User: A phenylalanine sits amid a mostly helical patch on my target, a GYD domain-containing protein from Hyphomicrobiales. What does a minibinder need there?

Target: MSKYLITGTTTPEFASAMLSKPQNRFDVAKPFFDQVGVEIIEIFYTSGSAPNMFMICSGDSDAKVEALTNITYATGTYRDLSWSRIYSAQEYKEMFEYGHKIMDGYVSALAASEG

Starting binder: DELRKAIREIFAEGLKNFFEYVKNEGDEDHKELLRELLKVYNKQYGSEVESPVLTEEILKVIS

Predicted starting complex, target first:
């Protein structure tokens, strides 16, 4: 299972809809995300900044997260919306441990052109 | 094009499964989301394929 950060900027239309009919967007979206195979872990909103929505989720497919991002964007509730893979501090260390192990085998373009 | 087809198939399958959730367990907020998602799906793909979940049964749930 991978972790993802979905980041977006809500539109004024989103704010208007939420003022008219307040919703917990976690509760509303969770069943659909679950049926696609992506678990919402948490959604945070900030005031007065862009981006102002941050969602942490987990899943086993980048394509599913891309689909959910596109679907959500197509509703017109976000001015921008994107995702990235995210890693724990331990996972990030492990990536560098691998790099450390193999780094002597890499010849940069600069080094290659001098040889 | 392969990515667009995959996204469409993920969306269609998700909608089908979400409809069953909404029918059996969903509240009014879930019904509203289903209506919104069906509108998006039909706008994006309605000229290409039949809606995978548009039936009298769905209309009753979201009405």
């Amino acid at each position: 299972m991978s972790k993802y950060l979905i980041t977006g900027t809500t539109t004024p239309e989103f704010a208007s809809a939420m003022l008219s009919k307040p919703q917990n967007r976690f509760d509303v979206a969770k069943p659909f995300f679950d049926q696609v195979g992506v678990e919402i872990i948490e959604i945070f909103y900030t005031s007065g900044s862009a981006p102002n929505m941050f969602m942490i989720c987990s899943g086993d497919s980048d394509a599913k997260v891309e689909a959910l991002t596109n679907i959500t964007y197509a509703t017109g509730t976000y001015r921008d919306l994107s995702w990235s893979r995210i890693y724990s501090a331990q996972e990030y260390k492990e990536m560098f441990e691998y790099g450390h192990k193999i780094m002597d085998g890499y010849v940069s373009a600069l080094a290659a052109s001098e040889g | 094009d392969e990515l667009r087809k995959a996204i469409r198939e993920i969306f269609a399958e998700g909608l089908k499964n979400f409809f069953e959730y909404v029918k059996n367990e969903g509240d009014e907020d879930h019904k509203e989301l289903l209506r919104e998602l069906l509108k998006v799906y039909n706008k994006q793909y309605g000229s290409e394929v039949e809606s995978p979940v548009l039936t009298e049964e769905i209309l009753k749930v979201i009405s």

Reply: Every structure and outcome I describe is computed by a structure prediction model, not measured. Each mutant is compared with the incumbent, the best design so far. The starting binder has no reliable placement on the target, so its contacts are unknown.

User: What does F11P+L37Y do, with one mutation in each of the binder's first two helices?

Reply: It comes out behind in the prediction, still without a settled pose. Proline interrupts backbone hydrogen bonding and may disturb helix 1, though the tyrosine could also contribute.

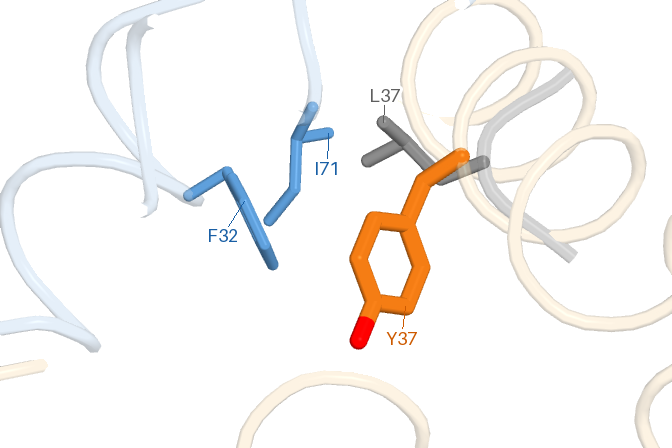
Binder mutation L37Y is shown with target F32 and I71, the old side chain in gray, the new in orange and target residues in blue. In every panel, a dashed line is a polar contact in that particular model; the text counts only contacts that most of the models share.

User: And E36Y+V40F, which puts two aromatic rings on helix 2?

Reply: The predicted effect is negative. The rings add bulk about one turn apart, but there is no dependable interface to show whether that is the cause.

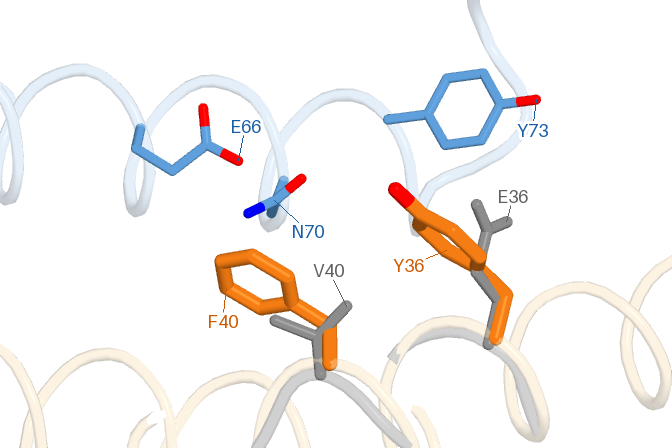
V40F and E36Y appear with target E66, N70 and Y73, the old binder overlaid on the new pose.

User: What about Q44E, further along helix 2?

Reply: The prediction is essentially unchanged. Trading an amide for an acid leaves the binder's placement uncertain.

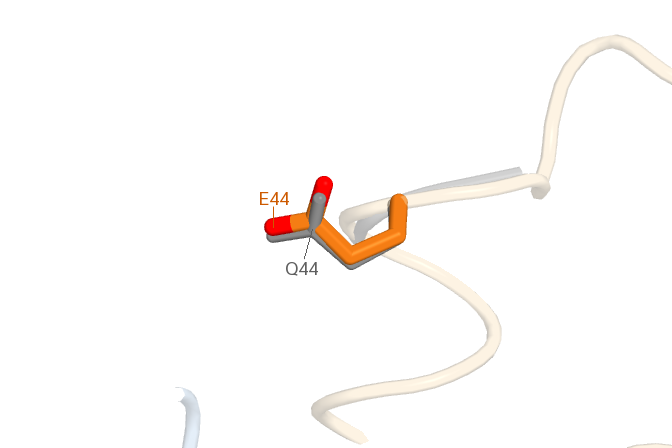
Q44E is shown with no target residue near enough to draw.

User: How does E32Y+E36Y fare, replacing two glutamates on helix 2?

Reply: It is predicted to weaken binding, and no clear pose emerges. Losing two soluble, helix-friendly side chains may be the cost.

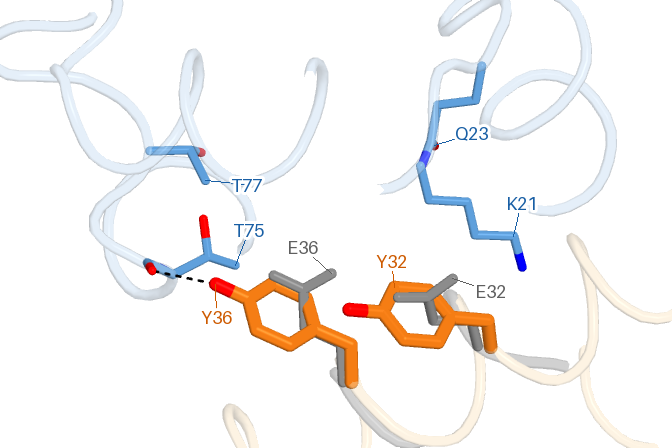
E36Y and E32Y appear with target K21, Q23, T75 and T77.

User: What about E28D+L37K on the same helix?

Reply: This mutant falls behind in the prediction and remains unplaced. Aspartate generally suits helices less well, and lysine puts charge at a hydrophobic position, so either could matter.

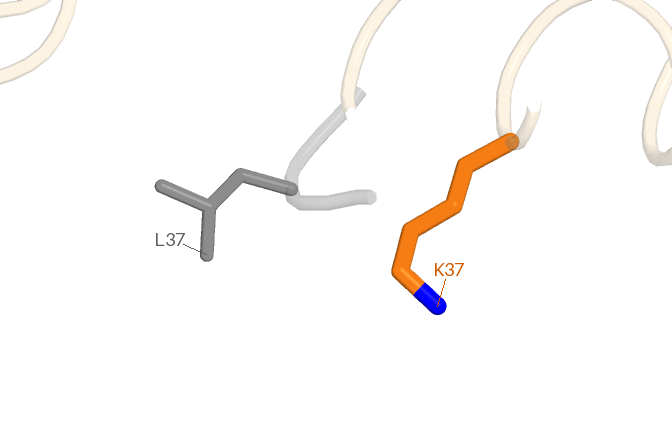
L37K is shown with the old binder overlaid on the new pose and no target residue in range.

User: And F18L, in helix 1?

Reply: Its predicted effect is negative. Leucine keeps the position hydrophobic, so the ring's size or shape may count, although no trustworthy contacts confirm this.

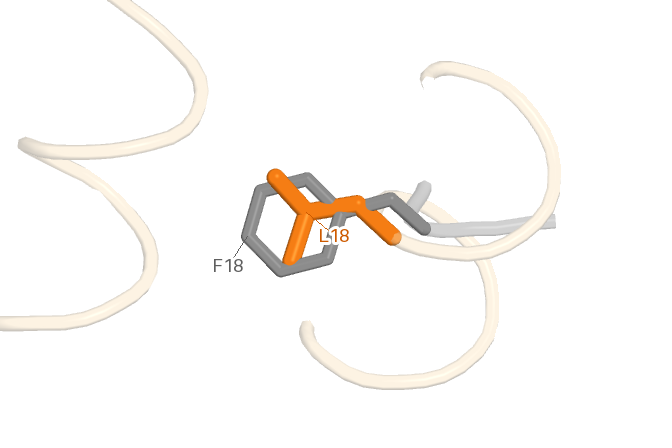
F18L is shown without nearby target residues, the old binder superposed on the new pose.

User: What happens with I7R+I10E, earlier in that helix?

Reply: Binding is predicted to weaken, with the pose still unresolved. Two charges may spoil a hydrophobic face of the helix.

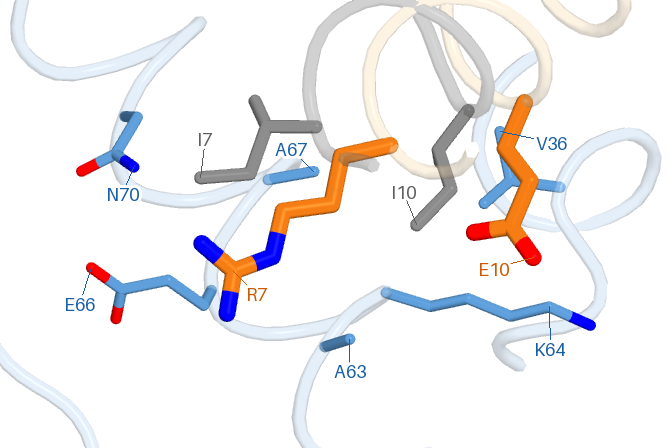
I10E and I7R appear with target V36, A63, K64, E66, A67 and N70.

User: And L33V+L37I, in helix 2?

Reply: The pair comes out behind in the prediction. No firm pose explains why, but both new side chains branch next to the backbone, which helices tend to dislike.

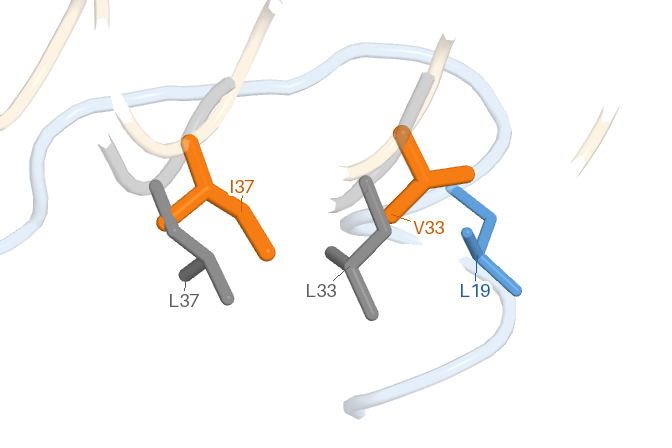
L33V and L37I appear with target L19, the old binder laid over the new pose.

User: What does Y21W do, late in helix 1?

Reply: It comes out far ahead in the prediction and becomes the incumbent. The binder now has a well-defined pose, with W21 resting against target P31. Aromatic rings stack well on proline, and tryptophan's broader face probably anchors the binder where tyrosine's does not.

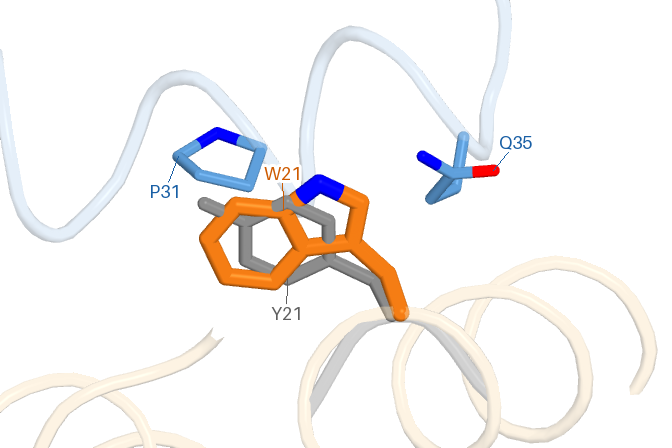
Y21W is shown with target P31 and Q35.

User: How about F11Q+V40W, one in each helix?

Reply: In the incumbent, F11 lies against target F32 and I71, and V40 against target A74 and T75. The predicted effect is strongly negative, and the defined pose disappears. Glutamine may give up a hydrophobic anchor, tryptophan may crowd a spot suited to valine, or both.

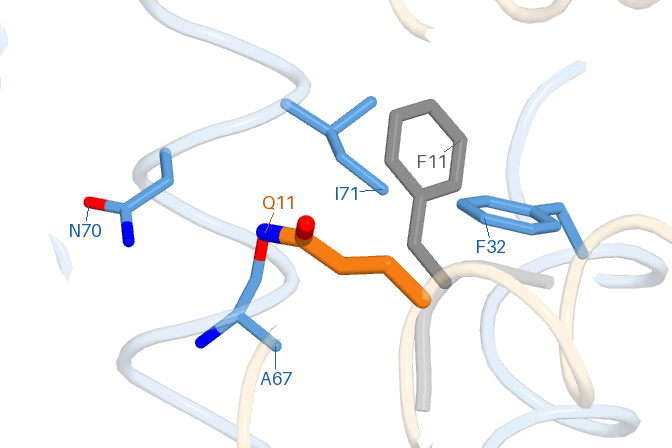
F11Q appears with target F32, A67, N70 and I71.

User: And I7L+L33E, also spanning both helices?

Reply: Beforehand, I7 touches target A67 and L33 touches target V28. The pair is predicted to strengthen binding and is carried forward. L7 reaches target A63, E66 and A67, while E33 keeps the V28 contact and forms a salt bridge with target R25. Glutamate's carbon stem can cover a nonpolar neighbor while its tip pairs with arginine. These gains apparently outweigh binder D29 losing its hydrogen bond and packing with target Q23, though neither mutation earns sole credit.

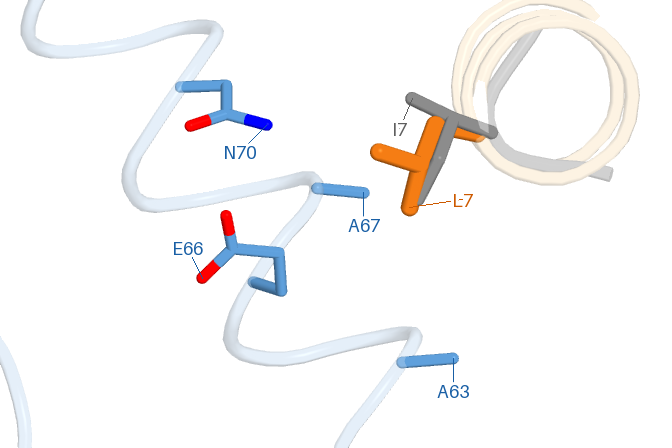
I7L is shown with target A63, E66, A67 and N70.

User: What about F18I+E33G?

Reply: F18, in helix 1, covers target P31 and F32, and E33, in helix 2, meets target R25 and V28. This mutant lands far behind in the prediction, with no reliable pose. It removes both an aromatic contact and a salt bridge, and glycine may also loosen the helix.

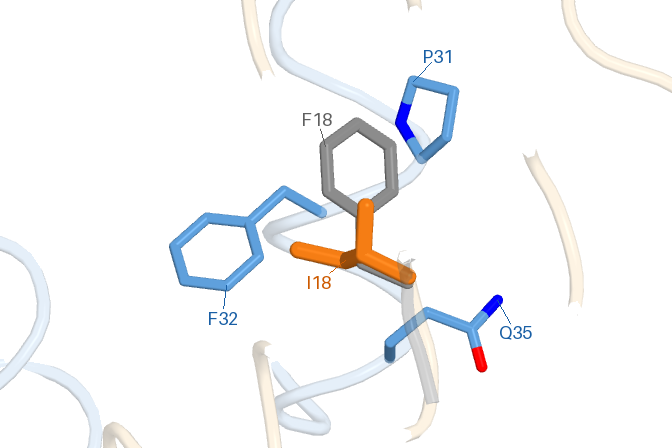
F18I appears with target P31, F32 and Q35, the mutant overlaid on the earlier design's pose.

User: And K23V+S51K, in helix 1 and a loop?

Reply: Neither original residue touches the target consistently. The prediction stays about level, so the incumbent stands. The replacements make no lasting contact either, which probably explains the indifference.

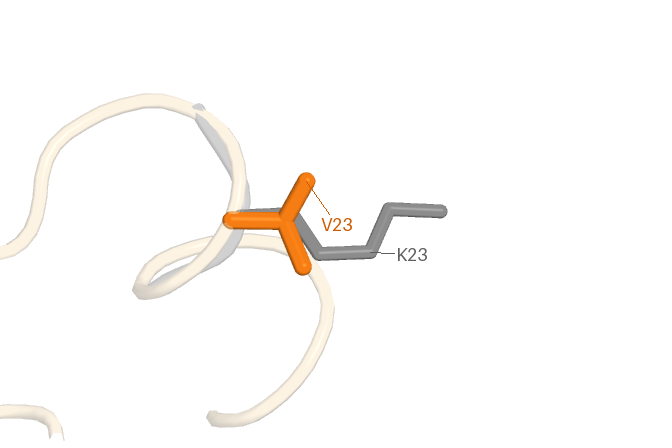
K23V is shown with no target residue close by.

User: What does L3R+E32D do?

Reply: L3, early in helix 1, has no stable target contact, and E32, in helix 2, only grazes target K21. The predicted effect is positive, making this the incumbent. R3 forms a salt bridge with target E66, and D32 forms one with target K21. Arginine supplies a complementary charge, while the shorter aspartate may position its acid better. Their separate contributions are unknown.

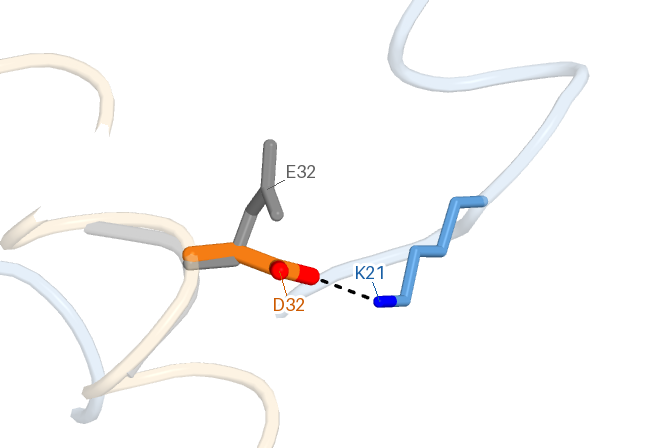
E32D is shown with target K21.

User: How about E36M+K43R, on helix 2?

Reply: E36 just brushes target T75, and K43 has no regular partner on the target. Predicted binding is about the same, so neither mutation is kept. M36 does settle against T75, and R43 hydrogen bonds to the backbone of target A74. The contacts do not explain why no gain follows.

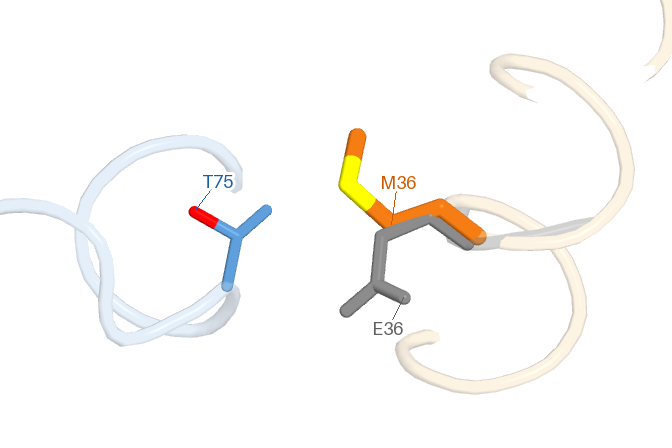
E36M is shown with target T75.

User: And Q44E+E50P, in helix 2 and the following loop?

Reply: Q44 lightly touches target A74, while E50 has no persistent contact. The mutant comes out ahead in the prediction and takes over as incumbent. Neither new residue engages the target steadily, but binder D29 regains packing against target Q23. The benefit may be indirect, perhaps through proline stiffening the loop. Q44E alone is neutral in the starting binder, but that design lacks a settled pose, so the comparison cannot assign the gain to E50P.

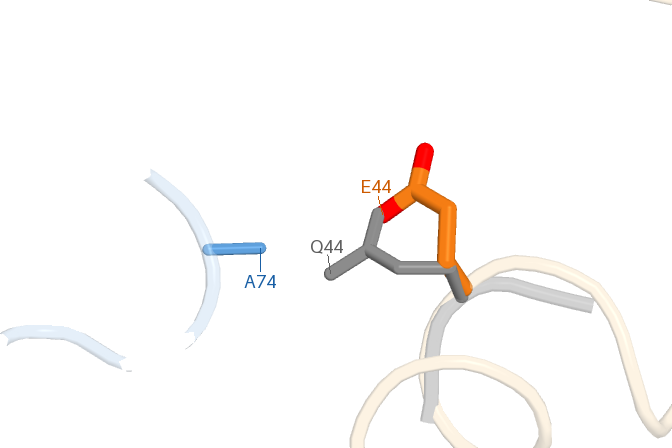
Q44E is shown with target A74.

User: What does E36M+K43R do on this incumbent?

Reply: E36 still skims target T75, and K43 still lacks a steady contact. The predicted effect is again neutral, and the pair is left out. The same T75 packing and A74 backbone hydrogen bond appear, suggesting that extra contacts here add little.

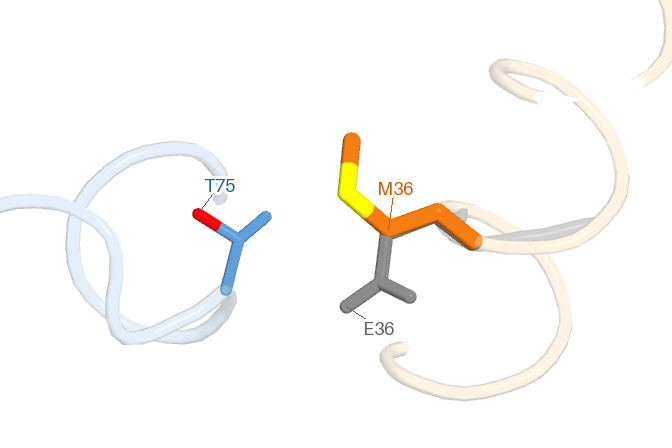
E36M appears beside target T75.

User: And S63N, at the binder's C terminus?

Reply: S63 makes no sustained contact with the target. The prediction hardly moves, and serine stays. Asparagine finds no partner either, probably because this end lies outside the interface.

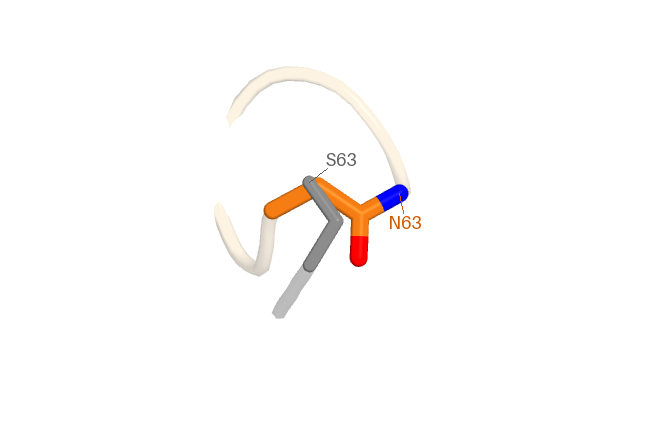
S63N is shown with no target residue within drawing distance.

User: Which design is best overall?

Reply: The one carrying L3R+I7L+Y21W+E32D+L33E+Q44E+E50P. It comes out far ahead of the start in the prediction, with a confidently modelled interface.

Its sequence is: DERRKALREIFAEGLKNFFEWVKNEGDEDHKDELRELLKVYNKEYGSEVPSPVLTEEILKVIS

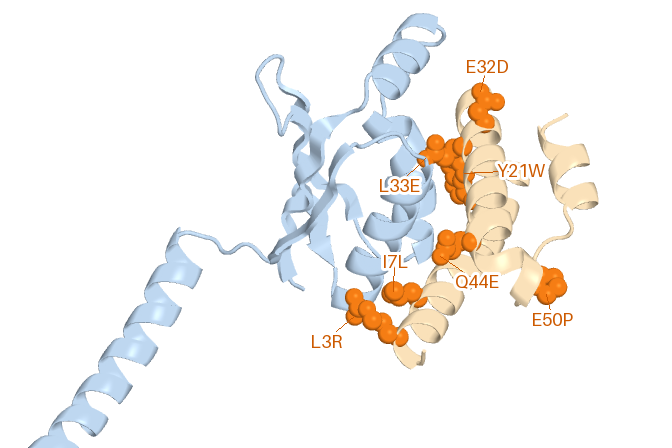
The whole complex shows the target in pale blue and the binder in pale orange, with side chains that differ from the start as orange spheres.

User: So what does this target want from a binder?

Reply: The predictions favor a hydrophobic center built around target P31 and F32. Tryptophan at binder position 21, against P31, is the only gain traced to a single mutation. Binder F18 covers both target residues, F11 spans target F32 and I71, and L37 also meets F32. Aliphatic side chains extend this surface: binder L7 against target E66 and A67, I10 against A63, K64 and A67, and V40 against A74 and T75.

Around that center they favor complementary charges, with binder R3, D32 and E33 facing target E66, K21 and R25 respectively, although each arrives alongside another mutation. Binder H30 adds a hydrogen bond to the backbone of target D27.

They disfavor mutants that remove the rings at binder positions 11 or 18, enlarge V40, replace L37, or put proline or glycine into the helices, though most of that evidence comes from paired mutations. Extra contacts from positions 36 and 43 bring no predicted benefit.